# Tuning a minibinder against a Pseudomonas immunity protein

The starting design was a helical, 74-residue minibinder set against an Immunity protein 45 domain-containing protein from Pseudomonas.

Target: MEGVKLVDSLAPAITRGQIFRLPARWPYEEIVEFMVVDIPDEQYGHSIAVASGNKAGLLVVRLPVESCFSGTREISREWLIENWAKWVYPDCPVGNVYLFKQTDVPSNLIER

Starting binder: MITLDEFSDEVVEDYFENGPDISVDEFERELNQAIADFLIENDLMEEFAGSESIVDYAAEEIEKVKKRKKELSQ

The predicted pose of the binder on its target:
Amino acid sequence: MEGVKLVDSLAPAITRGQIFRLPARWPYEEIVEFMVVDIPDEQYGHSIAVASGNKAGLLVVRLPVESCFSGTREISREWLIENWAKWVYPDCPVGNVYLFKQTDVPSNLIER
Amino acid sequence: MITLDEFSDEVVEDYFENGPDISVDEFERELNQAIADFLIENDLMEEFAGSESIVDYAAEEIEKVKKRKKELSQ
Repeated sequence: MEGVKLVDSLAPAITRGQIFRLPARWPYEEIVEFMVVDIPDEQYGHSIAVASGNKAGLLVVRLPVESCFSGTREISREWLIENWAKWVYPDCPVGNVYLFKQTDVPSNLIER
Repeated sequence: MITLDEFSDEVVEDYFENGPDISVDEFERELNQAIADFLIENDLMEEFAGSESIVDYAAEEIEKVKKRKKELSQ
């Protein structure tokens, strides 16, 4: 499955389960995936957790409620782009982040 | 109120001195959650986010304490 750059996506919202794939440095591998997890509450928005490699399952950040469109549980793509460096991972410019709607399953495991 | 650095240093030091018989990788997962909880409970997440991720911070804290204890044992 081919992703799209986050900055080039036509979808205005990002939801739980979607994946960011990006170049990274120690303590991650050279490519890491983050995933949108959790449900917003009155104090915080979604969380972003590591989805790949030896750090999978670890929490990257809990986003502020401002990250969501008002009255929804959807992350504003525009907000995320504007705040990527502050909130998520400044070592990777947001222009190098790829967005996927789901994790990939290796093609050799999908044979039929 | 103690600082994040004081909290984290104490937690990591205690793991190496008195902690359960779990691997550093397993401990790192516990530390990640402990740091997240500390930041949330003290309303520090926004301030912290501007400097680095919780994953980076926890990994660096573990390495810092490991290096310090190695040097003291020599």

The binder's second helix lay across target Leu58 and Leu59 and reached Tyr44. Its third helix met target Val61, Arg62, Lys86 and Trp87, while its fourth ran from the target strand at Val60 to the loop carrying Trp26, Pro27 and Tyr28. All structures and outcomes here were computed, not measured, so real binding may differ.

## 1. E26D/A36S/D56Q

Once E26D/A36S/D56Q was in the sequence, predicted affinity was higher, and this mutant became the incumbent. Binder Asp56, in helix 4, had paired with target Arg25 but sat near target Asp91. Neutral glutamine packed against target Trp26 instead. Relief of charge repulsion may have helped, though the other two changes, which made little or no contact, were never tested separately.

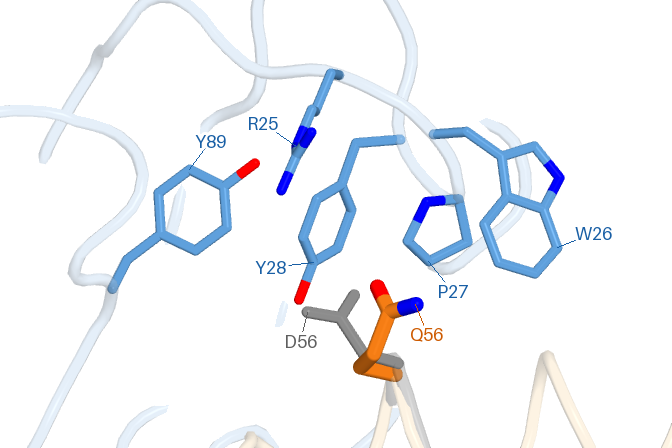
D56Q, with the old side chain gray, the new one orange, and target Arg25, Trp26, Pro27, Tyr28 and Tyr89 blue. Each close-up shows one of several predicted models, with close polar atoms joined by dashes; a bond that most other predictions lack is treated as absent in the text.

## 2. Q33Y

Q33Y on the target: a predicted impairment, so it was dropped. Binder Gln33 had only grazed target Leu59, whereas tyrosine packed against it and hydrogen-bonded to the target's Gly57 backbone. Further along helix 2, however, Ile40 lost target Arg62, possibly outweighing those gains.

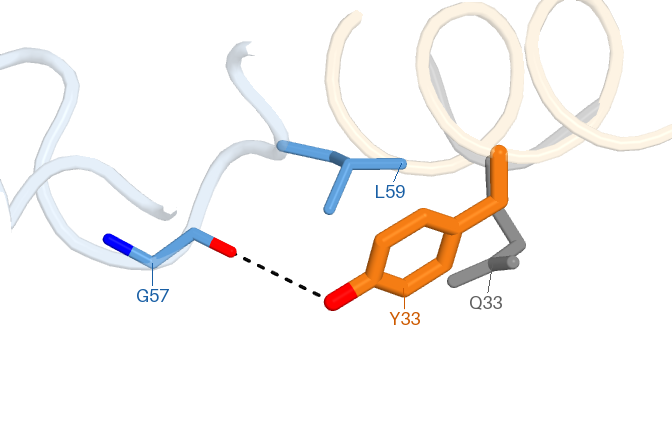
Q33Y beside target Gly57 and Leu59.

## 3. Q56F

With Q56F, the binder was expected to bind about equally well, and the incumbent stayed. Phenylalanine leaned on target Trp26 as glutamine had. Binder Ile54 lost its packing and backbone hydrogen bond with target Val60, which may have cancelled any benefit from the aromatic ring.

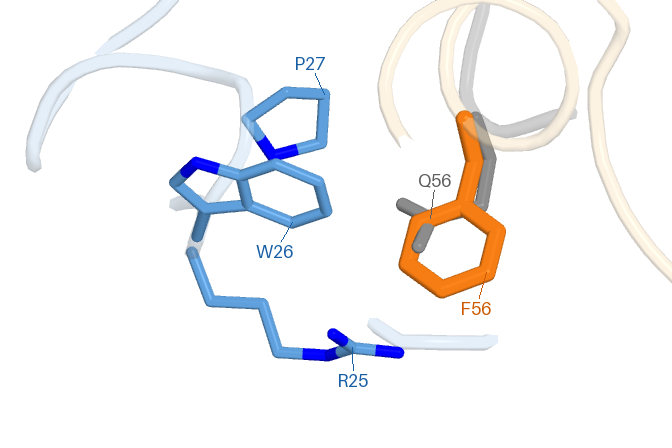
Q56F with target Arg25, Trp26 and Pro27.

## 4. E28M/I40M/A59E

After E28M/I40M/A59E, the complex was predicted to form far less readily. The salt bridge to target Lys55 moved from binder Glu28 to the new Glu59, and binder Val55 lost target Val60. Binder Met40 kept isoleucine's partners and added a backbone hydrogen bond to target Tyr44. The relocated charge may have fitted poorly, but no change was isolated.

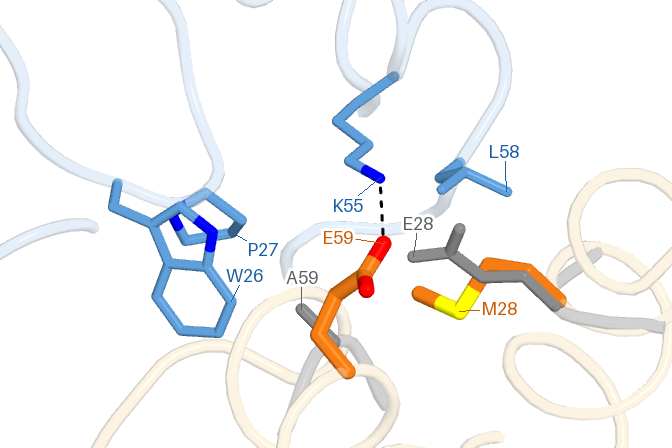
A59E and E28M among target Trp26, Pro27, Lys55 and Leu58.

## 5. A59S

Modelled binding after A59S was about the same. Serine preserved alanine's contacts with target Trp26 and Pro27 and added a hydrogen bond to target Lys55. Such bonds compete with water, which may be why it bought nothing.

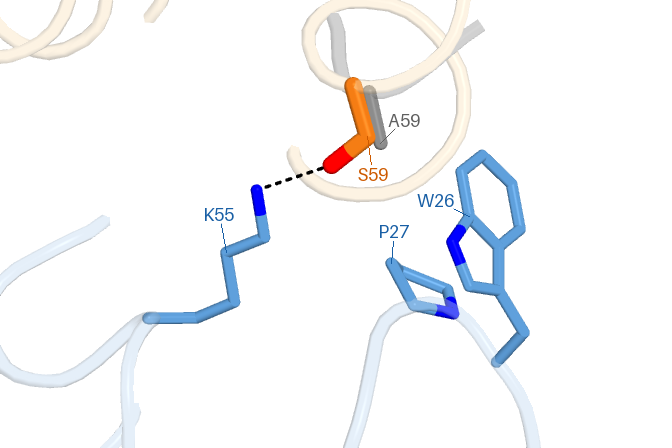
A59S near target Trp26, Pro27 and Lys55.

## 6. L39R/A49L/E60K

L39R/A49L/E60K was tried; binding dropped sharply, per the model. Binder Ala49 had rested on target Trp87, but leucine found no stable partner. Its helix 3 neighbours suffered too: Met45 lost target Val61, and Glu46 lost its salt bridge to target Lys86. Binder Ile54 also lost its backbone bond, while Arg39 stayed marginal and Lys60 still met target Trp26. Extra bulk may have displaced helix 3.

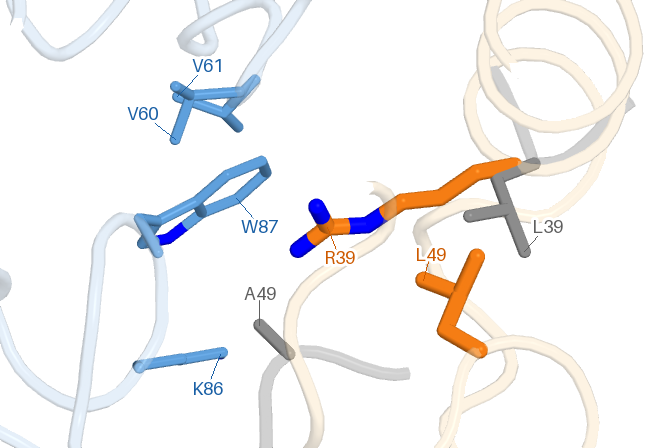
A49L and L39R near target Val61, Lys86 and Trp87, with the old binder laid onto the new pose.

## 7. V55A

With V55A in place, computed affinity was higher, making this the incumbent. Binder Val55, early in helix 4, had touched target Tyr28, Lys55, Leu58 and Val60. Alanine kept only Tyr28 but gained a backbone-to-backbone hydrogen bond with target Leu59. Binder Ser53 now hydrogen-bonded to target Tyr28 and packed against Val60, and binder Ile54 regained target Leu59. The smaller side chain probably let this whole stretch settle closer.

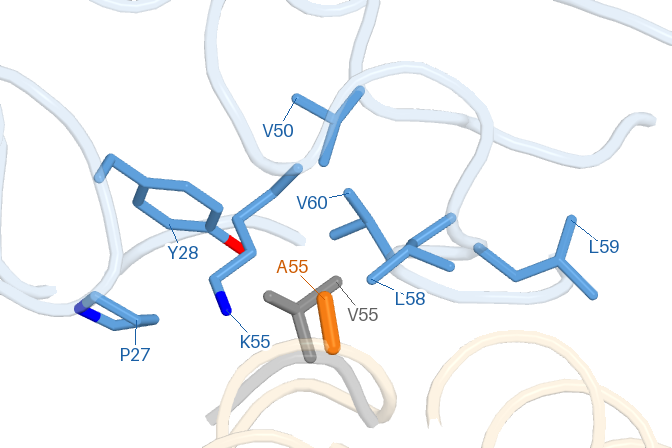
V55A amid target Tyr28, Lys55, Leu58, Leu59 and Val60.

## 8. D43N

D43N on the target: a predicted wash. This binder loop residue skimmed target Tyr44 before, and both Gln43 and Tyr44 afterwards. Its charge apparently mattered little at the interface's edge.

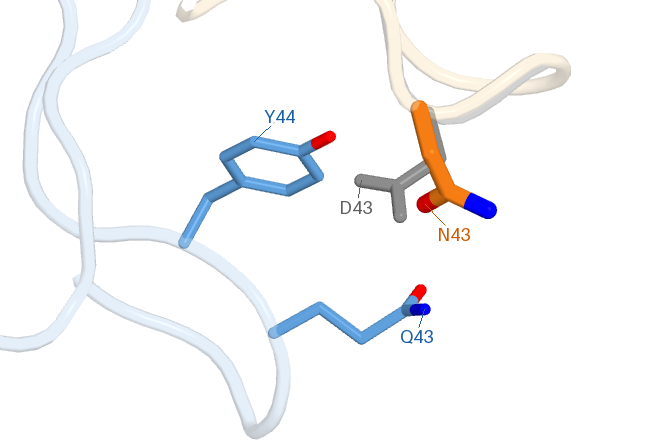
D43N beside target Gln43 and Tyr44.

## 9. D43N/G50P/S73A

With D43N/G50P/S73A, the binder was expected to bind worse. Binder Pro50 brushed target Lys86, as glycine had, and also Pro90. Binder Asn43 stayed peripheral, and position 73 made no lasting contact. Elsewhere, binder Ile40 lost target Arg62 while binder Ala55 gained target Leu58. Proline can strain a helix, but these contacts gave no clear cause.

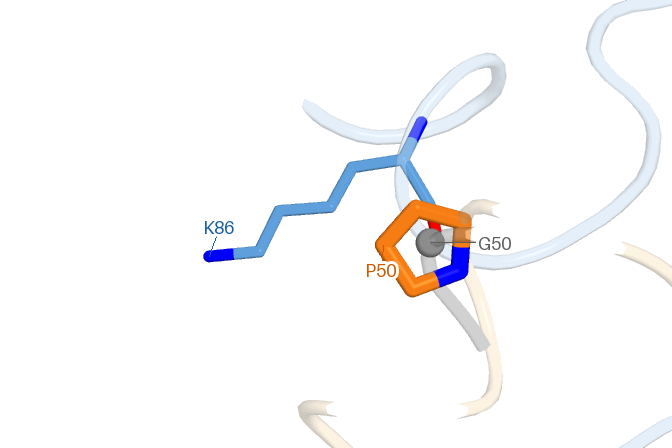
G50P near target Lys86.

## 10. S8A/I40V/G50P

After S8A/I40V/G50P, the complex was predicted to form about as readily. The shorter binder Val40 held target Tyr44 but lost Arg62, binder Met45 picked up target Trp87, and binder position 8 stayed out of contact. Neither the proline nor losing Arg62 was therefore always costly.

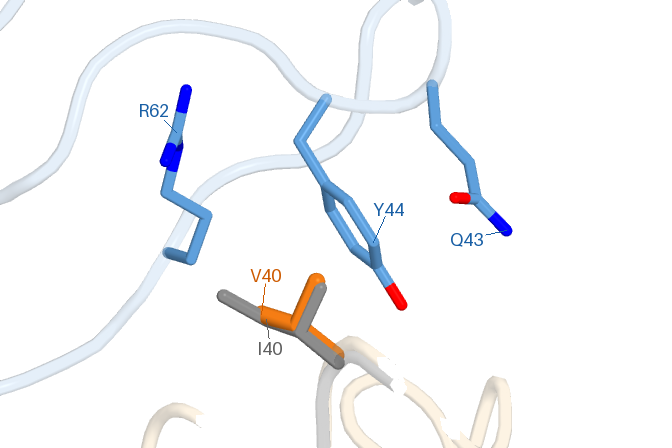
I40V with target Gln43, Tyr44 and Arg62.

## 11. E60I

Predicted binding after E60I was essentially unchanged. Glutamate and isoleucine both lay against target Trp26, suggesting that this helix 4 contact did not depend on charge.

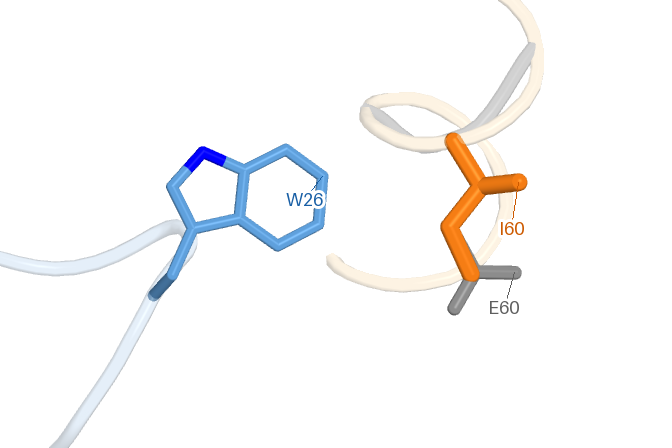
E60I against target Trp26.

## 12. E30Q/D43N/E60I

E30Q/D43N/E60I was tried; binding held steady, per the model. Binder position 30 had no regular partner either way, Asn43 grazed target Tyr44, and binder Ile60 kept target Trp26. Combining these changes revealed no hidden gain.

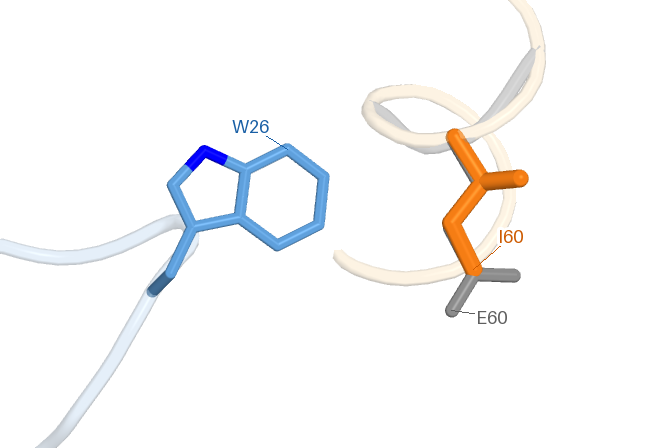
The E60I change of this mutant beside target Trp26.

## 13. M45Y/E46L/A49K

Once M45Y/E46L/A49K was introduced, predicted affinity was far lower. Binder Met45 had spanned target Tyr44, Val61 and Arg62, but the more rigid tyrosine kept only Arg62. Binder Leu46 held target Trp87 without the Lys86 salt bridge, and binder Lys49 lost alanine's contact with Trp87. Helix 3 thus shed contacts at all three positions.

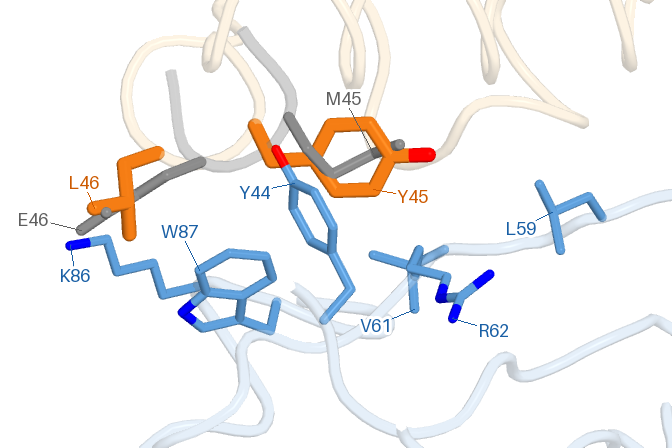
M45Y and E46L facing target Tyr44, Val61, Arg62, Lys86 and Trp87.

## 14. N32E/A55G/E63W

N32E/A55G/E63W on the target: a severe predicted impairment. The mutant could not be placed reliably, leaving its contacts unknown. In the incumbent, binder Asn32 and Ala55 both hydrogen-bonded to the backbone of target Leu59, and binder Glu63 met target Trp26. Glutamate lacks asparagine's side-chain hydrogen-bond donor, glycine loosens helices and tryptophan adds bulk, so any could have contributed.

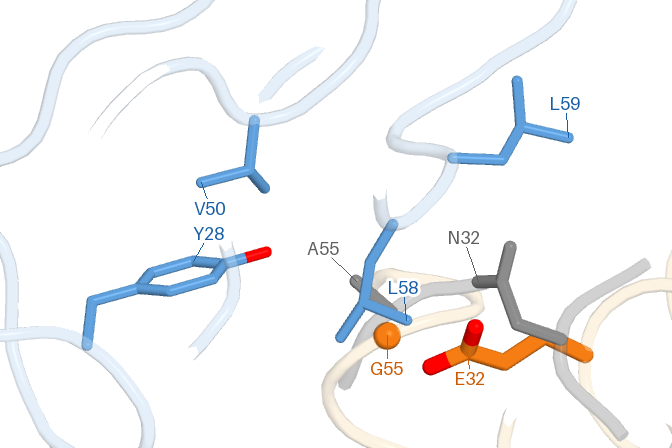
A55G and N32E with target Tyr28, Val50, Leu58 and Leu59.

## 15. E46S

With E46S, the binder was expected to bind about equally well. Serine still touched target Trp87 but gave up glutamate's packing and salt bridge with target Lys86, so that ion pair looked dispensable.

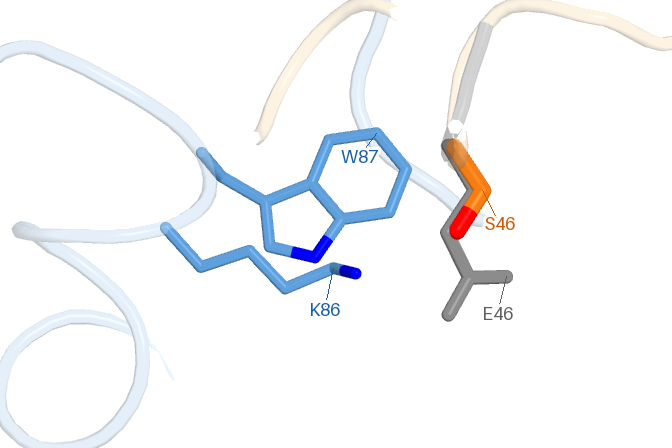
E46S beside target Lys86 and Trp87.

## 16. I54V

After I54V, the complex was predicted to form less readily. Valine, one carbon smaller, kept target Leu59 and the backbone bond to Val60 but no longer packed against Val60. A hydrogen bond from binder Arg29 to the target's Ala56 backbone did not compensate. Poorer hydrophobic filling was a plausible cause, although mutant 3 lost the same packing without a net penalty.

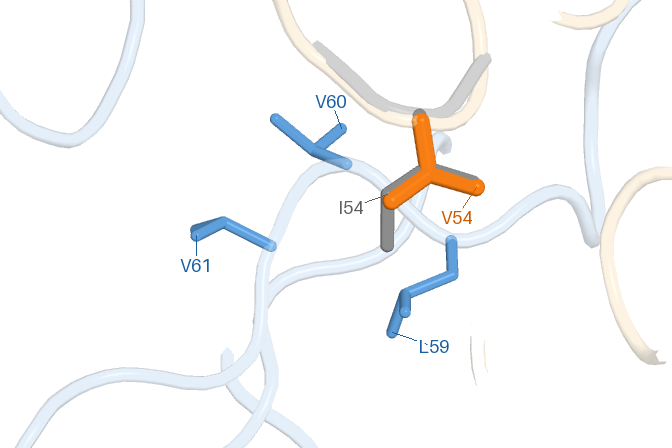
I54V along target Leu59, Val60 and Val61.

## 17. L39F/D43I/E60D

Computed binding after L39F/D43I/E60D was far weaker, and no trustworthy arrangement emerged. Binder Leu39 and Asp43 had merely skimmed target Tyr44, and the contact from binder Glu60 to target Trp26 had tolerated isoleucine. The old contacts did not explain so large a loss.

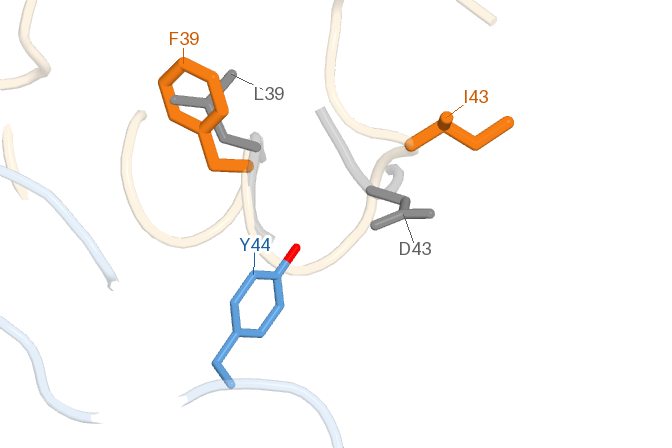
D43I and L39F near target Tyr44, with the mutant laid onto the incumbent's pose.

## 18. A49K

A49K was tried alone; binding fell steeply, per the model. Lysine kept alanine's contact with target Trp87 and reached target Lys86, against which binder Glu46 stopped packing. Like charges may have repelled, but crowding would also fit the leucine in mutant 6. This change could have been enough to sink mutant 13.

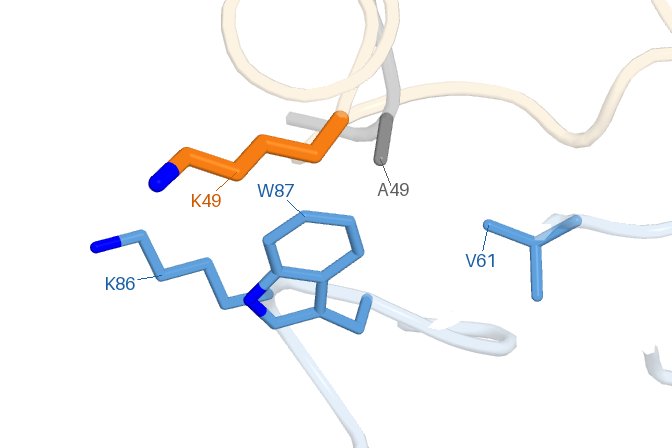
A49K among target Val61, Lys86 and Trp87.

## The final design and what the target wants

Mutant 7 was the best overall, carrying E26D/A36S/V55A/D56Q, and its predicted binding was far better than the start's.

Final binder: MITLDEFSDEVVEDYFENGPDISVDDFERELNQAISDFLIENDLMEEFAGSESIAQYAAEEIEKVKKRKKELSQ

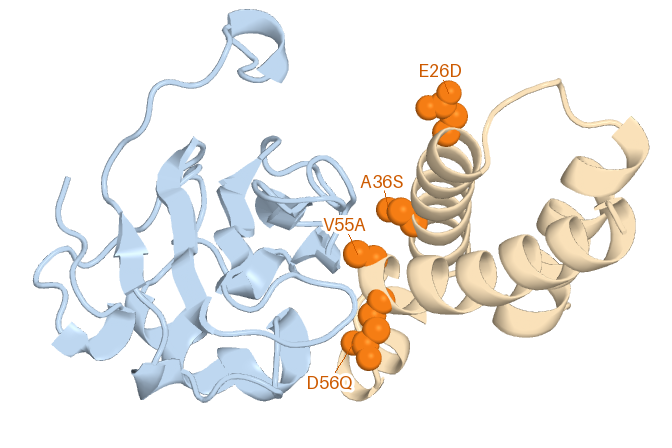
The final complex, with the target pale blue, the binder pale orange and the changed side chains as orange spheres.

The predictions favored a close approach to the backbone of target Leu59 and Val60, with hydrogen bonds from binder Asn32, Ile54 and Ala55. Isoleucine beat valine at binder position 54, while alanine beat it at 55. Around that centre, they favored a small Ala49 against target Trp87, and the best design retained hydrophobic Ile40 and Met45 over target Tyr44 and Arg62, plus Glu28 opposite target Lys55.

Facing target Trp26 and Pro27, the modelled binder accepted glutamine or phenylalanine at 56, alanine or serine at 59, and glutamate or isoleucine at 60. The predictions argued against lysine, and probably other bulky residues, at binder position 49, and against tyrosine at 33. Extra side-chain contacts did not reliably help, and the clearest single gain came from making a side chain smaller.